# Fitting a small helical binder to a salmonid bL12 domain

A leucine sits at the start of a helix, with valines, an isoleucine and several lysines nearby. This patch belongs to our target, a salmonid protein containing the C-terminal domain of large ribosomal subunit protein bL12. Nothing here has been measured: every structure and every effect on binding is a model's prediction.

Target sequence: MENAVEEEMAPVKKEKTHFTVKLTELKAAEKVKLIKEVKNCIQGLNLVQAKKLVESLPQEIRANVSKEEAEKLKAALETAGGTVVLE

Starting binder, 92 residues: SEEEERERIIEEILERLLELFAEAEKKGMLGYMEAKLYKIIKKWYKKRGKEPPEEFDEDQIIQLLEIILKEDPELREEIRKVLEEIEEKLKQ

Co-folded model of the target and the binder:
């Protein structure tokens, strides 16, 4: 006996396909870890630039990335002590 | 390559520098750390026939040390030794 209603194959509503990854807060005790991770997340960023970015939150880390990439960046930044918002 | 190895070494020193700045700030010892590092920056300016700025903030020190680490192998080693001294002091 199945309540088989799943076929809600309703049309997939338009989902956002690209995201901006914003870093909004940091854990002070993990600041250096977060600086390292931010440097890894932005191509061409040097260490002082990453430090200044982390010290002036909130900041955009990457824009217009795929959902998969945004989730990876979010996870890495959160593991490094950041609070991340995907927009 | 030898350049990739050097860059990795310099990056490791810079990361250590950041860690020590954070620890020194927590312990109220930024002035001690800055004074130790200022001696190296003065040597670098003297080698170039220039006067160092009178005051440095933390970011200026990091920027100058990054340049020094890339340009001067002798001072690179001195920076490494000074960071070890700072680390030992902060453990007290």
């Amino acid at each position: 006996m199945e309540n088989a209603v799943e076929e809600e194959m309703a049309p997939v509503k338009k989902e956002k396909t690209h995201f901006t990854v914003k870093l909004t807060e940091l854990k002070a005790a993990e600041k250096v870890k977060l600086i390292k991770e931010v440097k890894n997340c932005i191509q061409g960023l040097n260490l002082v630039q990453a430090k200044k970015l982390v010290e002036s939150l909130p900041q955009e880390i990457r824009a217009n990335v795929s959902k998969e990439e945004a989730e990876k960046l979010k996870a890495a930044l959160e593991t490094a002590g950041g609070t991340v918002v995907l927009e | 390559s030898e350049e990739e190895e050097r860059e990795r070494i310099i990056e490791e020193i810079l990361e250590r520098l950041l860690e020590l700045f954070a620890e020194a700030e927590k312990k109220g010892m930024l002035g001690y750390m800055e004074a130790k590092l200022y001696k190296i920056i003065k040597k670098w300016y003297k080698k170039r026939g220039k006067e160092p700025p009178e005051e440095f903030d933390e970011d200026q020190i990091i920027q100058l040390l990054e340049i020094i680490l890339k340009e001067d192998p002798e001072l690179r080693e001195e920076i490494r030794k000074v960071l070890e001294e700072i680390e030992e002091k902060l453990k007290q």

The binder meets the site with its first and third helices. Mutations are always in the binder, and each step builds on the current lead, the best design so far.

## Step 1: Leu14Glu + Ala22Phe

In helix 1, Leu14 rests against the target's Leu47, while Ala22 has no steady contact. Here's what the pair does to this binder: it raises predicted affinity by a large margin, giving a new lead.

Phe22 reaches the target's Lys31, Val32, Ile35 and Lys51, and Glu14 still touches Leu47. The binder's Glu66 gains a salt bridge to target Lys39 and a hydrogen bond to Leu47's backbone, though binder Glu58 loses its bridge to Lys51. The ring plausibly covers exposed hydrophobic surface, but the two mutations share the credit.

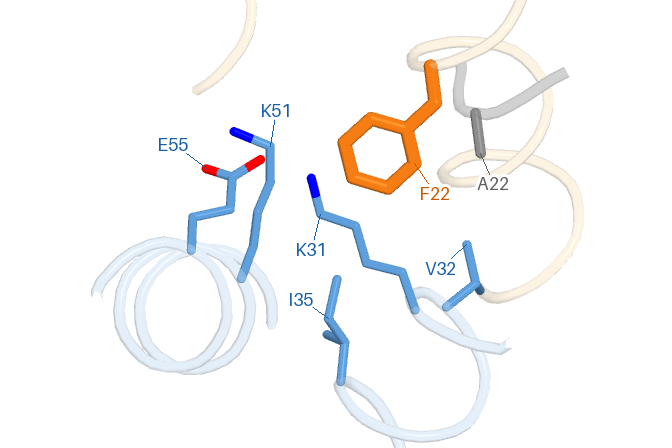
Ala22Phe, with the old side chain gray, the new one orange, and target Lys31, Val32, Ile35, Lys51 and Glu55 blue. Here and below, any dashes link polar atoms that lie close in one sampled model; some don't hold up in repeat predictions, and the text doesn't count them.

## Step 2: Gln63Tyr

Gln63, in helix 3, only grazes the target's Asn46 and Val48. The predicted effect on binding is an improvement, so the tyrosine is carried forward.

Tyr63 grazes the same two residues, which explains little. The binder's Glu58 regains its bridge to target Lys51, so the benefit may be indirect.

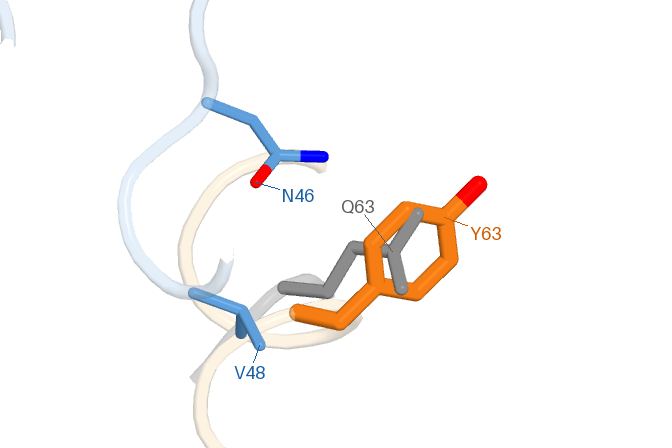
Gln63Tyr beside target Asn46 and Val48.

## Step 3: Glu15Ala + Leu18Met

Glu15 leans on the target's Val32, and Leu18 on Val32, Ile35 and Leu47. Modelled binding is impaired, and the lead stands.

Ala15 hardly reaches Val32, and Met18 trades Ile35 for Lys51. The binder's Phe22 and Glu58 both lose their hold on that lysine. Branched leucine may fit this patch better than flexible methionine, though the alanine could also contribute.

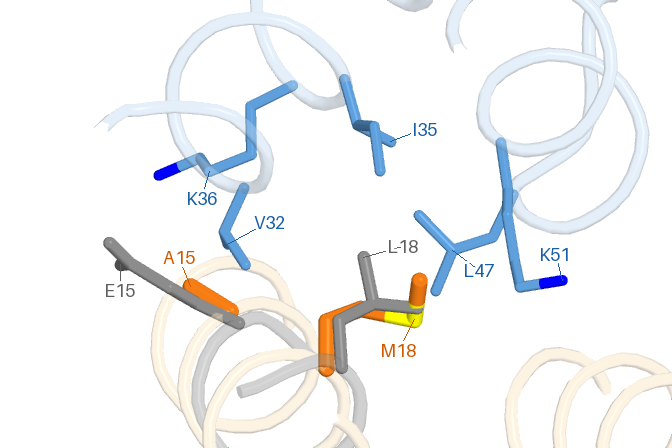
Glu15Ala + Leu18Met near target Val32, Ile35, Lys36, Leu47 and Lys51.

## Step 4: Glu15Tyr + Glu19Phe + Glu66Tyr

Glu15 and Glu19 both touch the target's Val32. Glu66 bridges to Lys39, lies against Asn46 and Leu47, and hydrogen-bonds to Leu47's backbone. Predicted affinity worsens sharply, so all three mutations are dropped.

Tyr15 meets Val32 and Lys36, but Phe19 only brushes Val32 and Tyr66 makes no steady contact. Losing the Glu66 network is a likely cause, as is removing three negative charges opposite a lysine-rich surface.

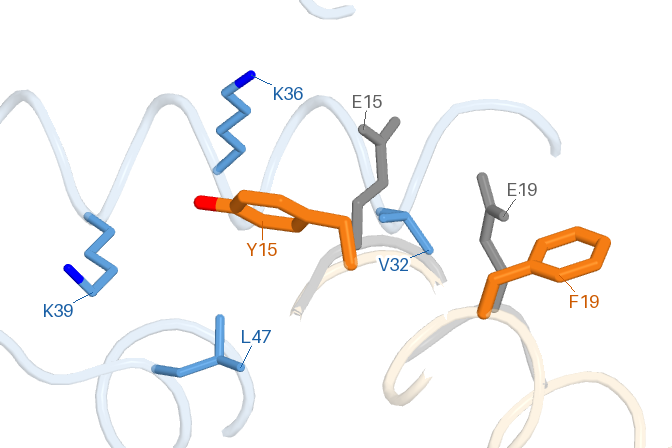
Glu15Tyr + Glu19Phe with target Val32, Lys36, Lys39 and Leu47.

## Step 5: Glu19Lys

This reverses the charge of Glu19, which rests on the target's Val32. The variant is expected to bind on par with the current lead, which stays.

Lys19 barely reaches Val32. The glutamate had no salt bridge to lose, which probably explains the tolerance.

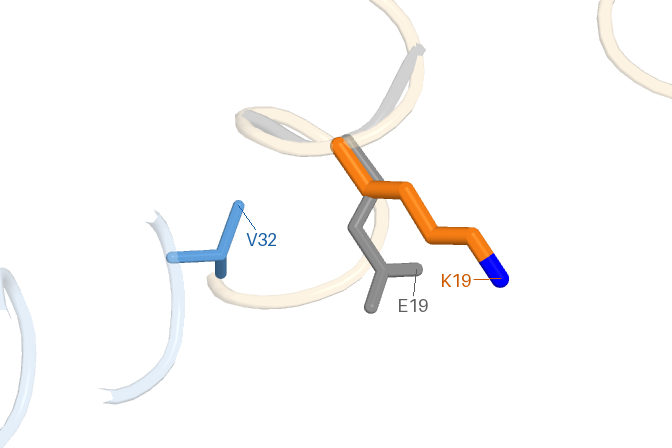
Glu19Lys next to target Val32.

## Step 6: Phe22Trp

Phe22 nestles among the target's Lys31, Val32, Ile35 and Lys51. The larger ring lowers predicted affinity and is not kept.

Trp22 retains only Lys31. Its double ring seems unable to settle where phenylalanine does, so a bigger side chain ends up touching less.

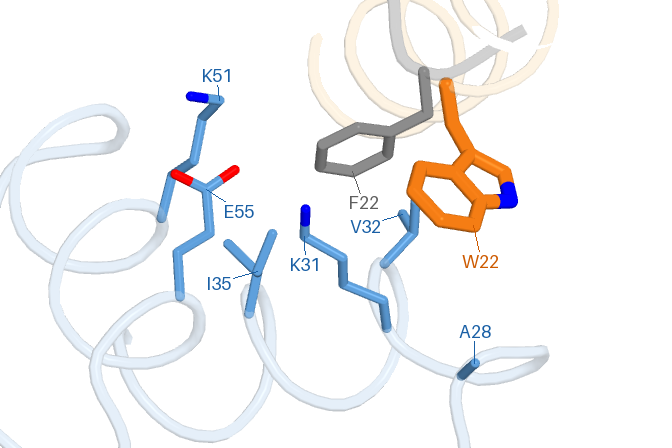
Phe22Trp among target Lys31, Val32, Ile35 and Lys51.

## Step 7: Glu15Thr + Glu34Lys + Tyr63Gln

Glu15 touches the target's Val32, Glu34 in helix 2 has no steady partner, and Tyr63 skims Asn46 and Val48. The computed effect is neutral, leaving the lead in place.

Thr15 hydrogen-bonds to target Lys36, as does the backbone of binder Glu11. Lys34 stays out of contact, Gln63 skims the same pair, and binder Glu58 loses its bridge. Gains at Lys36 may offset undoing step 2.

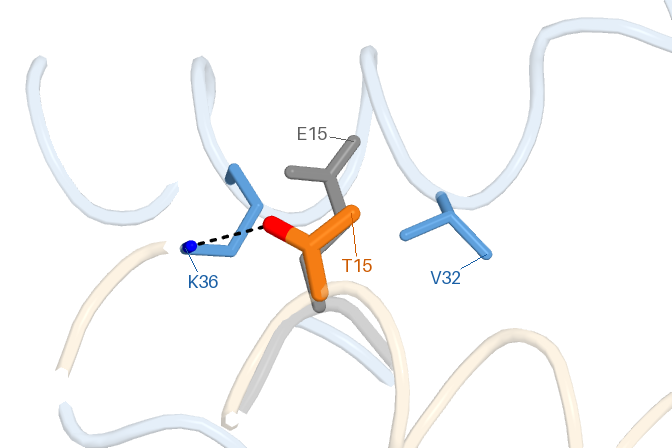
Glu15Thr with target Val32 and Lys36.

## Step 8: Glu11Asp + Glu15Thr + Glu51Pro

Glu15 rests on the target's Val32, while the binder's Glu11, in helix 1, and Glu51, in a loop, have no steady contacts. Predicted binding is improved, and all three mutations enter the lead.

Asp11 forms a salt bridge and a backbone hydrogen bond with target Lys36. Thr15 lightly touches Val32 and Lys36, and Pro51 stays off the interface. The shorter acid may be better placed for the lysine, and proline may stiffen the loop, but neither is tested alone.

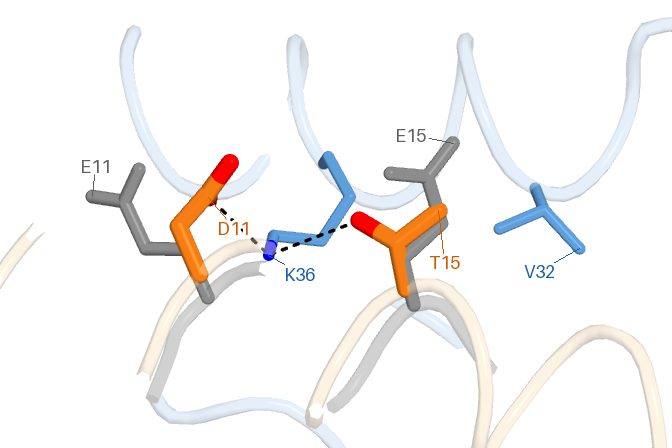
Glu11Asp + Glu15Thr near target Val32 and Lys36.

## Step 9: Glu19Lys + Pro73Ala

Glu19 still lies on the target's Val32, and Pro73, in helix 4, is off the interface. Modelled affinity is maintained, with no change of lead.

Lys19 also lies on Val32, presumably through its hydrocarbon stem, and Ala73 makes no contact. Binder Asp11 loses its backbone hydrogen bond at no evident cost.

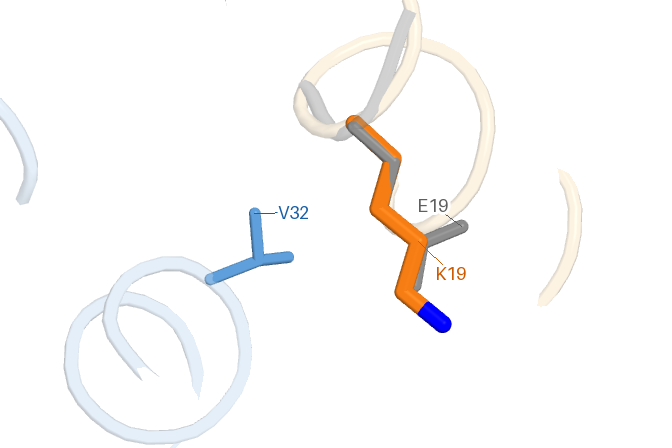
Glu19Lys against target Val32.

## Step 10: Glu14Gln + Glu58Leu

In the current lead, Glu14 bridges to the target's Lys36 and touches Leu47, while Glu58 just brushes Lys51. This variant likely binds more loosely in the model and is set aside.

Gln14 keeps Leu47 but loses the bridge, and Leu58 has no steady partner. Since glutamine preserves the shape, lost charge is a reasonable suspect, at either position.

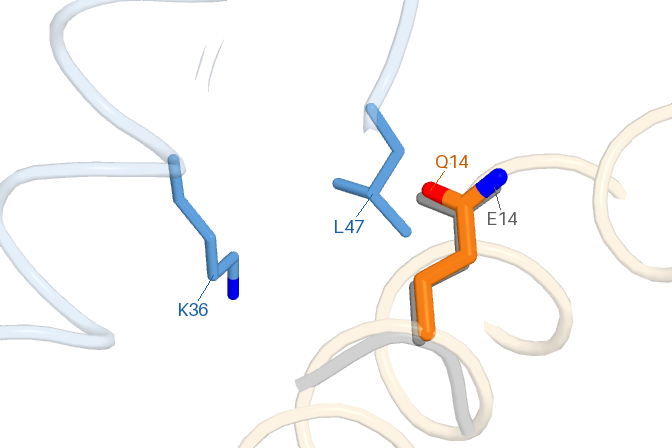
Glu14Gln with target Lys36 and Leu47.

## Step 11: Glu14Trp

Glu14, the partner of target Lys36 and Leu47, now changes alone. Tryptophan lowers predicted affinity drastically and is discarded.

The binder adopts a different pose, with Trp14 on the target's Lys31, Val32, Ile35 and Lys51, the spot Phe22 holds in the lead. The ring may compete for that spot, while the charge that paired with Lys36 is gone.

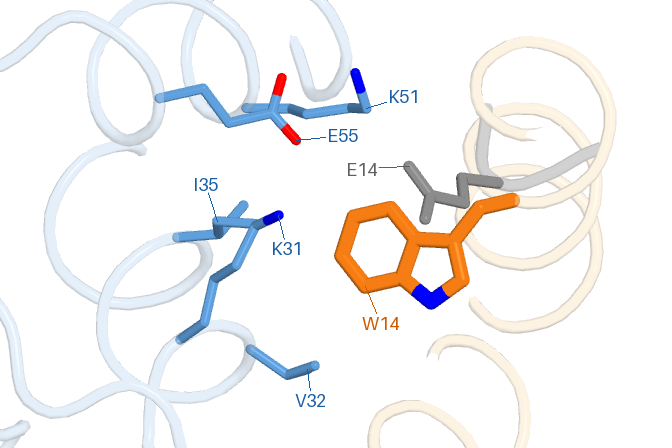
Glu14Trp, with the old binder laid onto the new pose, near target Lys31, Val32, Ile35 and Lys51.

## Step 12: Lys50Glu

The binder's Lys50 sits in a loop without steady target contact. The predicted effect is neutral, and the lead is unchanged.

Glu50 finds no partner either. Extra negative charge apparently does little this far from the target's lysines.

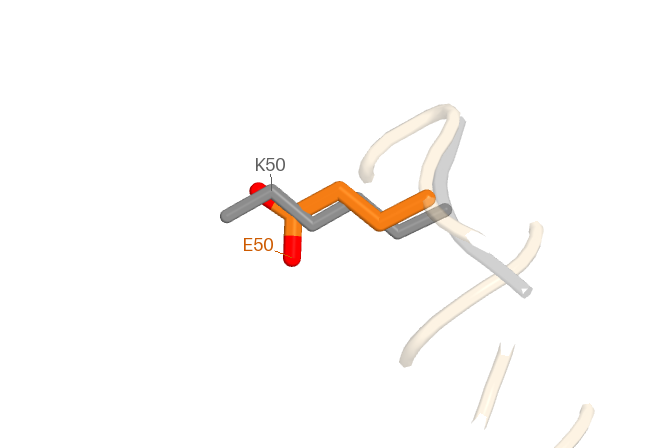
Lys50Glu, with no target residue close enough to draw.

## Step 13: Met33Phe

Met33, in helix 2, does not engage the target. Computed binding is preserved, and the lead keeps methionine.

Phe33 also stays clear. The binder's Phe21 picks up a contact with target Lys51, evidently too little to matter.

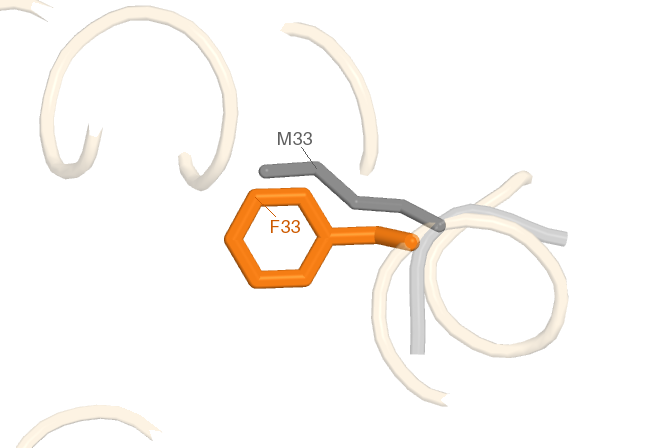
Met33Phe, with no target residue in drawing range.

## Step 14: Asp11Asn + Tyr63His + Glu66Arg

Asp11 holds the target's Lys36, Tyr63 skims Asn46 and Val48, and Glu66 ties together Lys39, Asn46 and Leu47. Predicted affinity worsens greatly, and the variant is dropped.

The model cannot place the binder with confidence, so there are no new contacts to read. Two bridging acids are gone, and arginine would likely repel Lys39, but the blame cannot be divided.

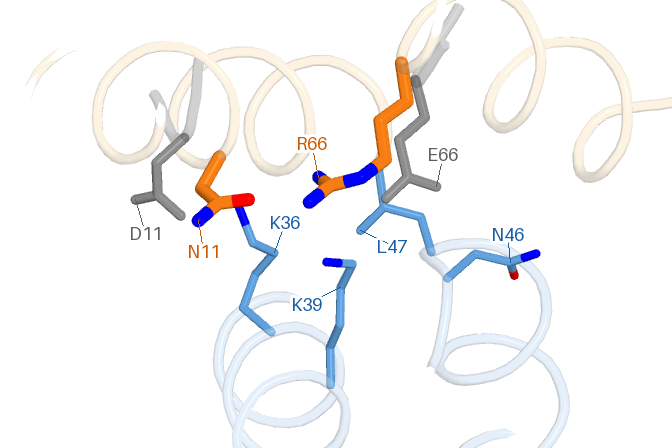
Asp11Asn + Glu66Arg, laid onto the earlier pose, with target Lys36, Lys39, Asn46 and Leu47.

## Step 15: Tyr32Phe

The binder's Tyr32, in helix 2, has no steady target contact. The variant is predicted to match the current lead, which stays.

Phe32 remains off the interface, so the missing hydroxyl seems unimportant here.

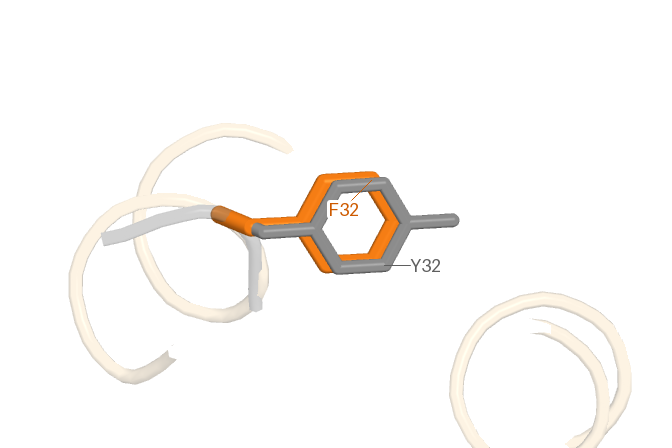
Tyr32Phe, with no target residue near enough to show.

## Step 16: Phe22Arg + Glu66Leu

Phe22 covers the patch around the target's Val32 and Ile35, and Glu66 grips Lys39 and the Leu47 backbone. Together these mutations lower predicted affinity severely, and neither is kept.

No reliable pose emerges. Arginine would bring positive charge between target Lys31 and Lys51, and leucine's side chain can form neither of Glu66's polar bonds. Either could be enough.

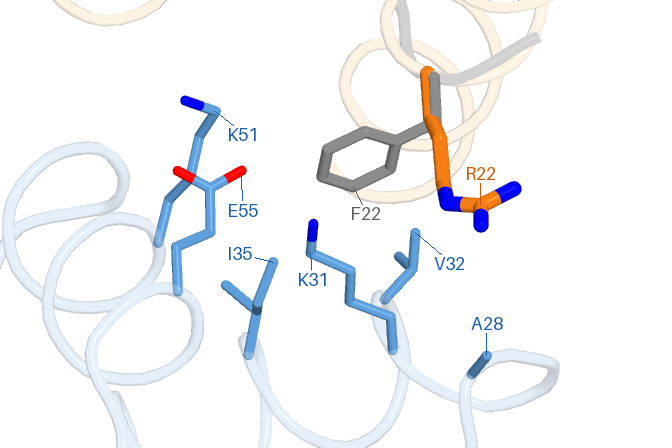
Phe22Arg, laid onto the earlier pose, among target Lys31, Val32, Ile35 and Lys51.

## Step 17: Glu7Arg + Lys46Arg

Neither the binder's Glu7, in helix 1, nor its Lys46, in helix 2, steadily touches the target. The modelled effect is neutral, so the lead holds.

Both arginines stay out of contact, suggesting that positive charge is tolerated away from the site.

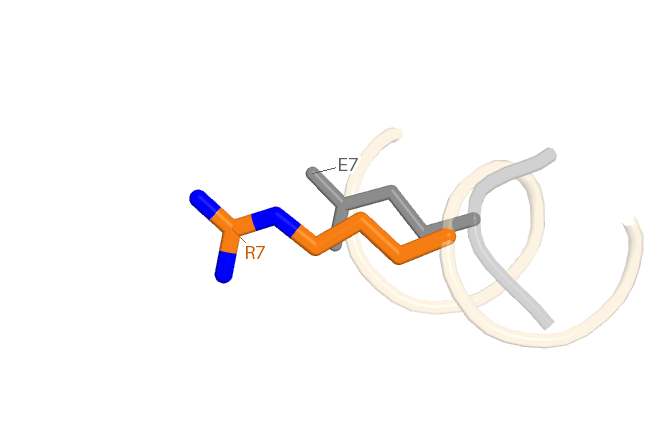
Glu7Arg, with no target residue close enough to appear.

## Step 18: Glu14Arg + Glu19Arg + Phe22His

Glu14 engages the target's Lys36 and Leu47, Glu19 touches Val32, and Phe22 spans Lys31, Val32, Ile35 and Lys51. Predicted binding is heavily impaired, and the lead stays.

Arg14 keeps only Leu47, Arg19 brushes Val32, and His22 scarcely reaches Lys31. Binder Glu66 also loses its bridge to target Lys39. Since position 19 tolerates lysine, the likelier causes are charge reversal at 14 and a smaller, more polar ring at 22.

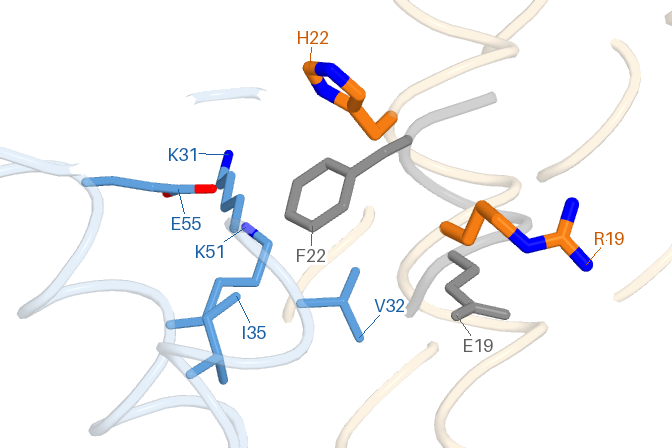
Glu19Arg + Phe22His near target Lys31, Val32, Ile35 and Lys51.

## What this target wants

The best design comes from step 8 and carries Glu11Asp + Leu14Glu + Glu15Thr + Ala22Phe + Glu51Pro + Gln63Tyr. It is predicted to bind far better than the start, with a confidently modelled interface.

Final binder: SEEEERERIIDEIETRLLELFFEAEKKGMLGYMEAKLYKIIKKWYKKRGKPPPEEFDEDQIIYLLEIILKEDPELREEIRKVLEEIEEKLKQ

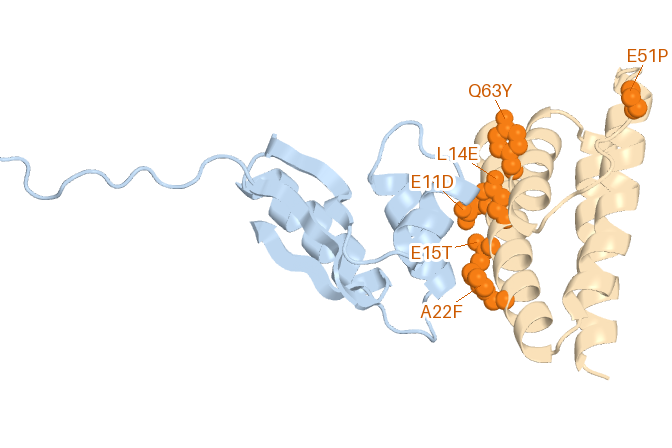
The final complex, with the target pale blue, the binder pale orange, and side chains that differ from the start as orange spheres.

The predictions favor a hydrophobic center flanked by acids. Phenylalanine at binder position 22 and leucine at 18 cover the target's Val32 and Ile35. Binder Ile62, never varied, lies against target Leu47, Val48 and Lys51.

Around them, the binder's Asp11 and Glu14 pair with target Lys36, Asp59 with Lys51, and Glu66 with Lys39 and the Leu47 backbone. Every variant replacing Glu66 fares far worse in the model, although each includes other mutations. Tyrosine is favored at 63 for unclear reasons, while position 19 accepts either charge.

The predictions argue against tryptophan at 14 or 22, polar replacements for Phe22, and neutralizing or reversing the acids that face the target's lysines.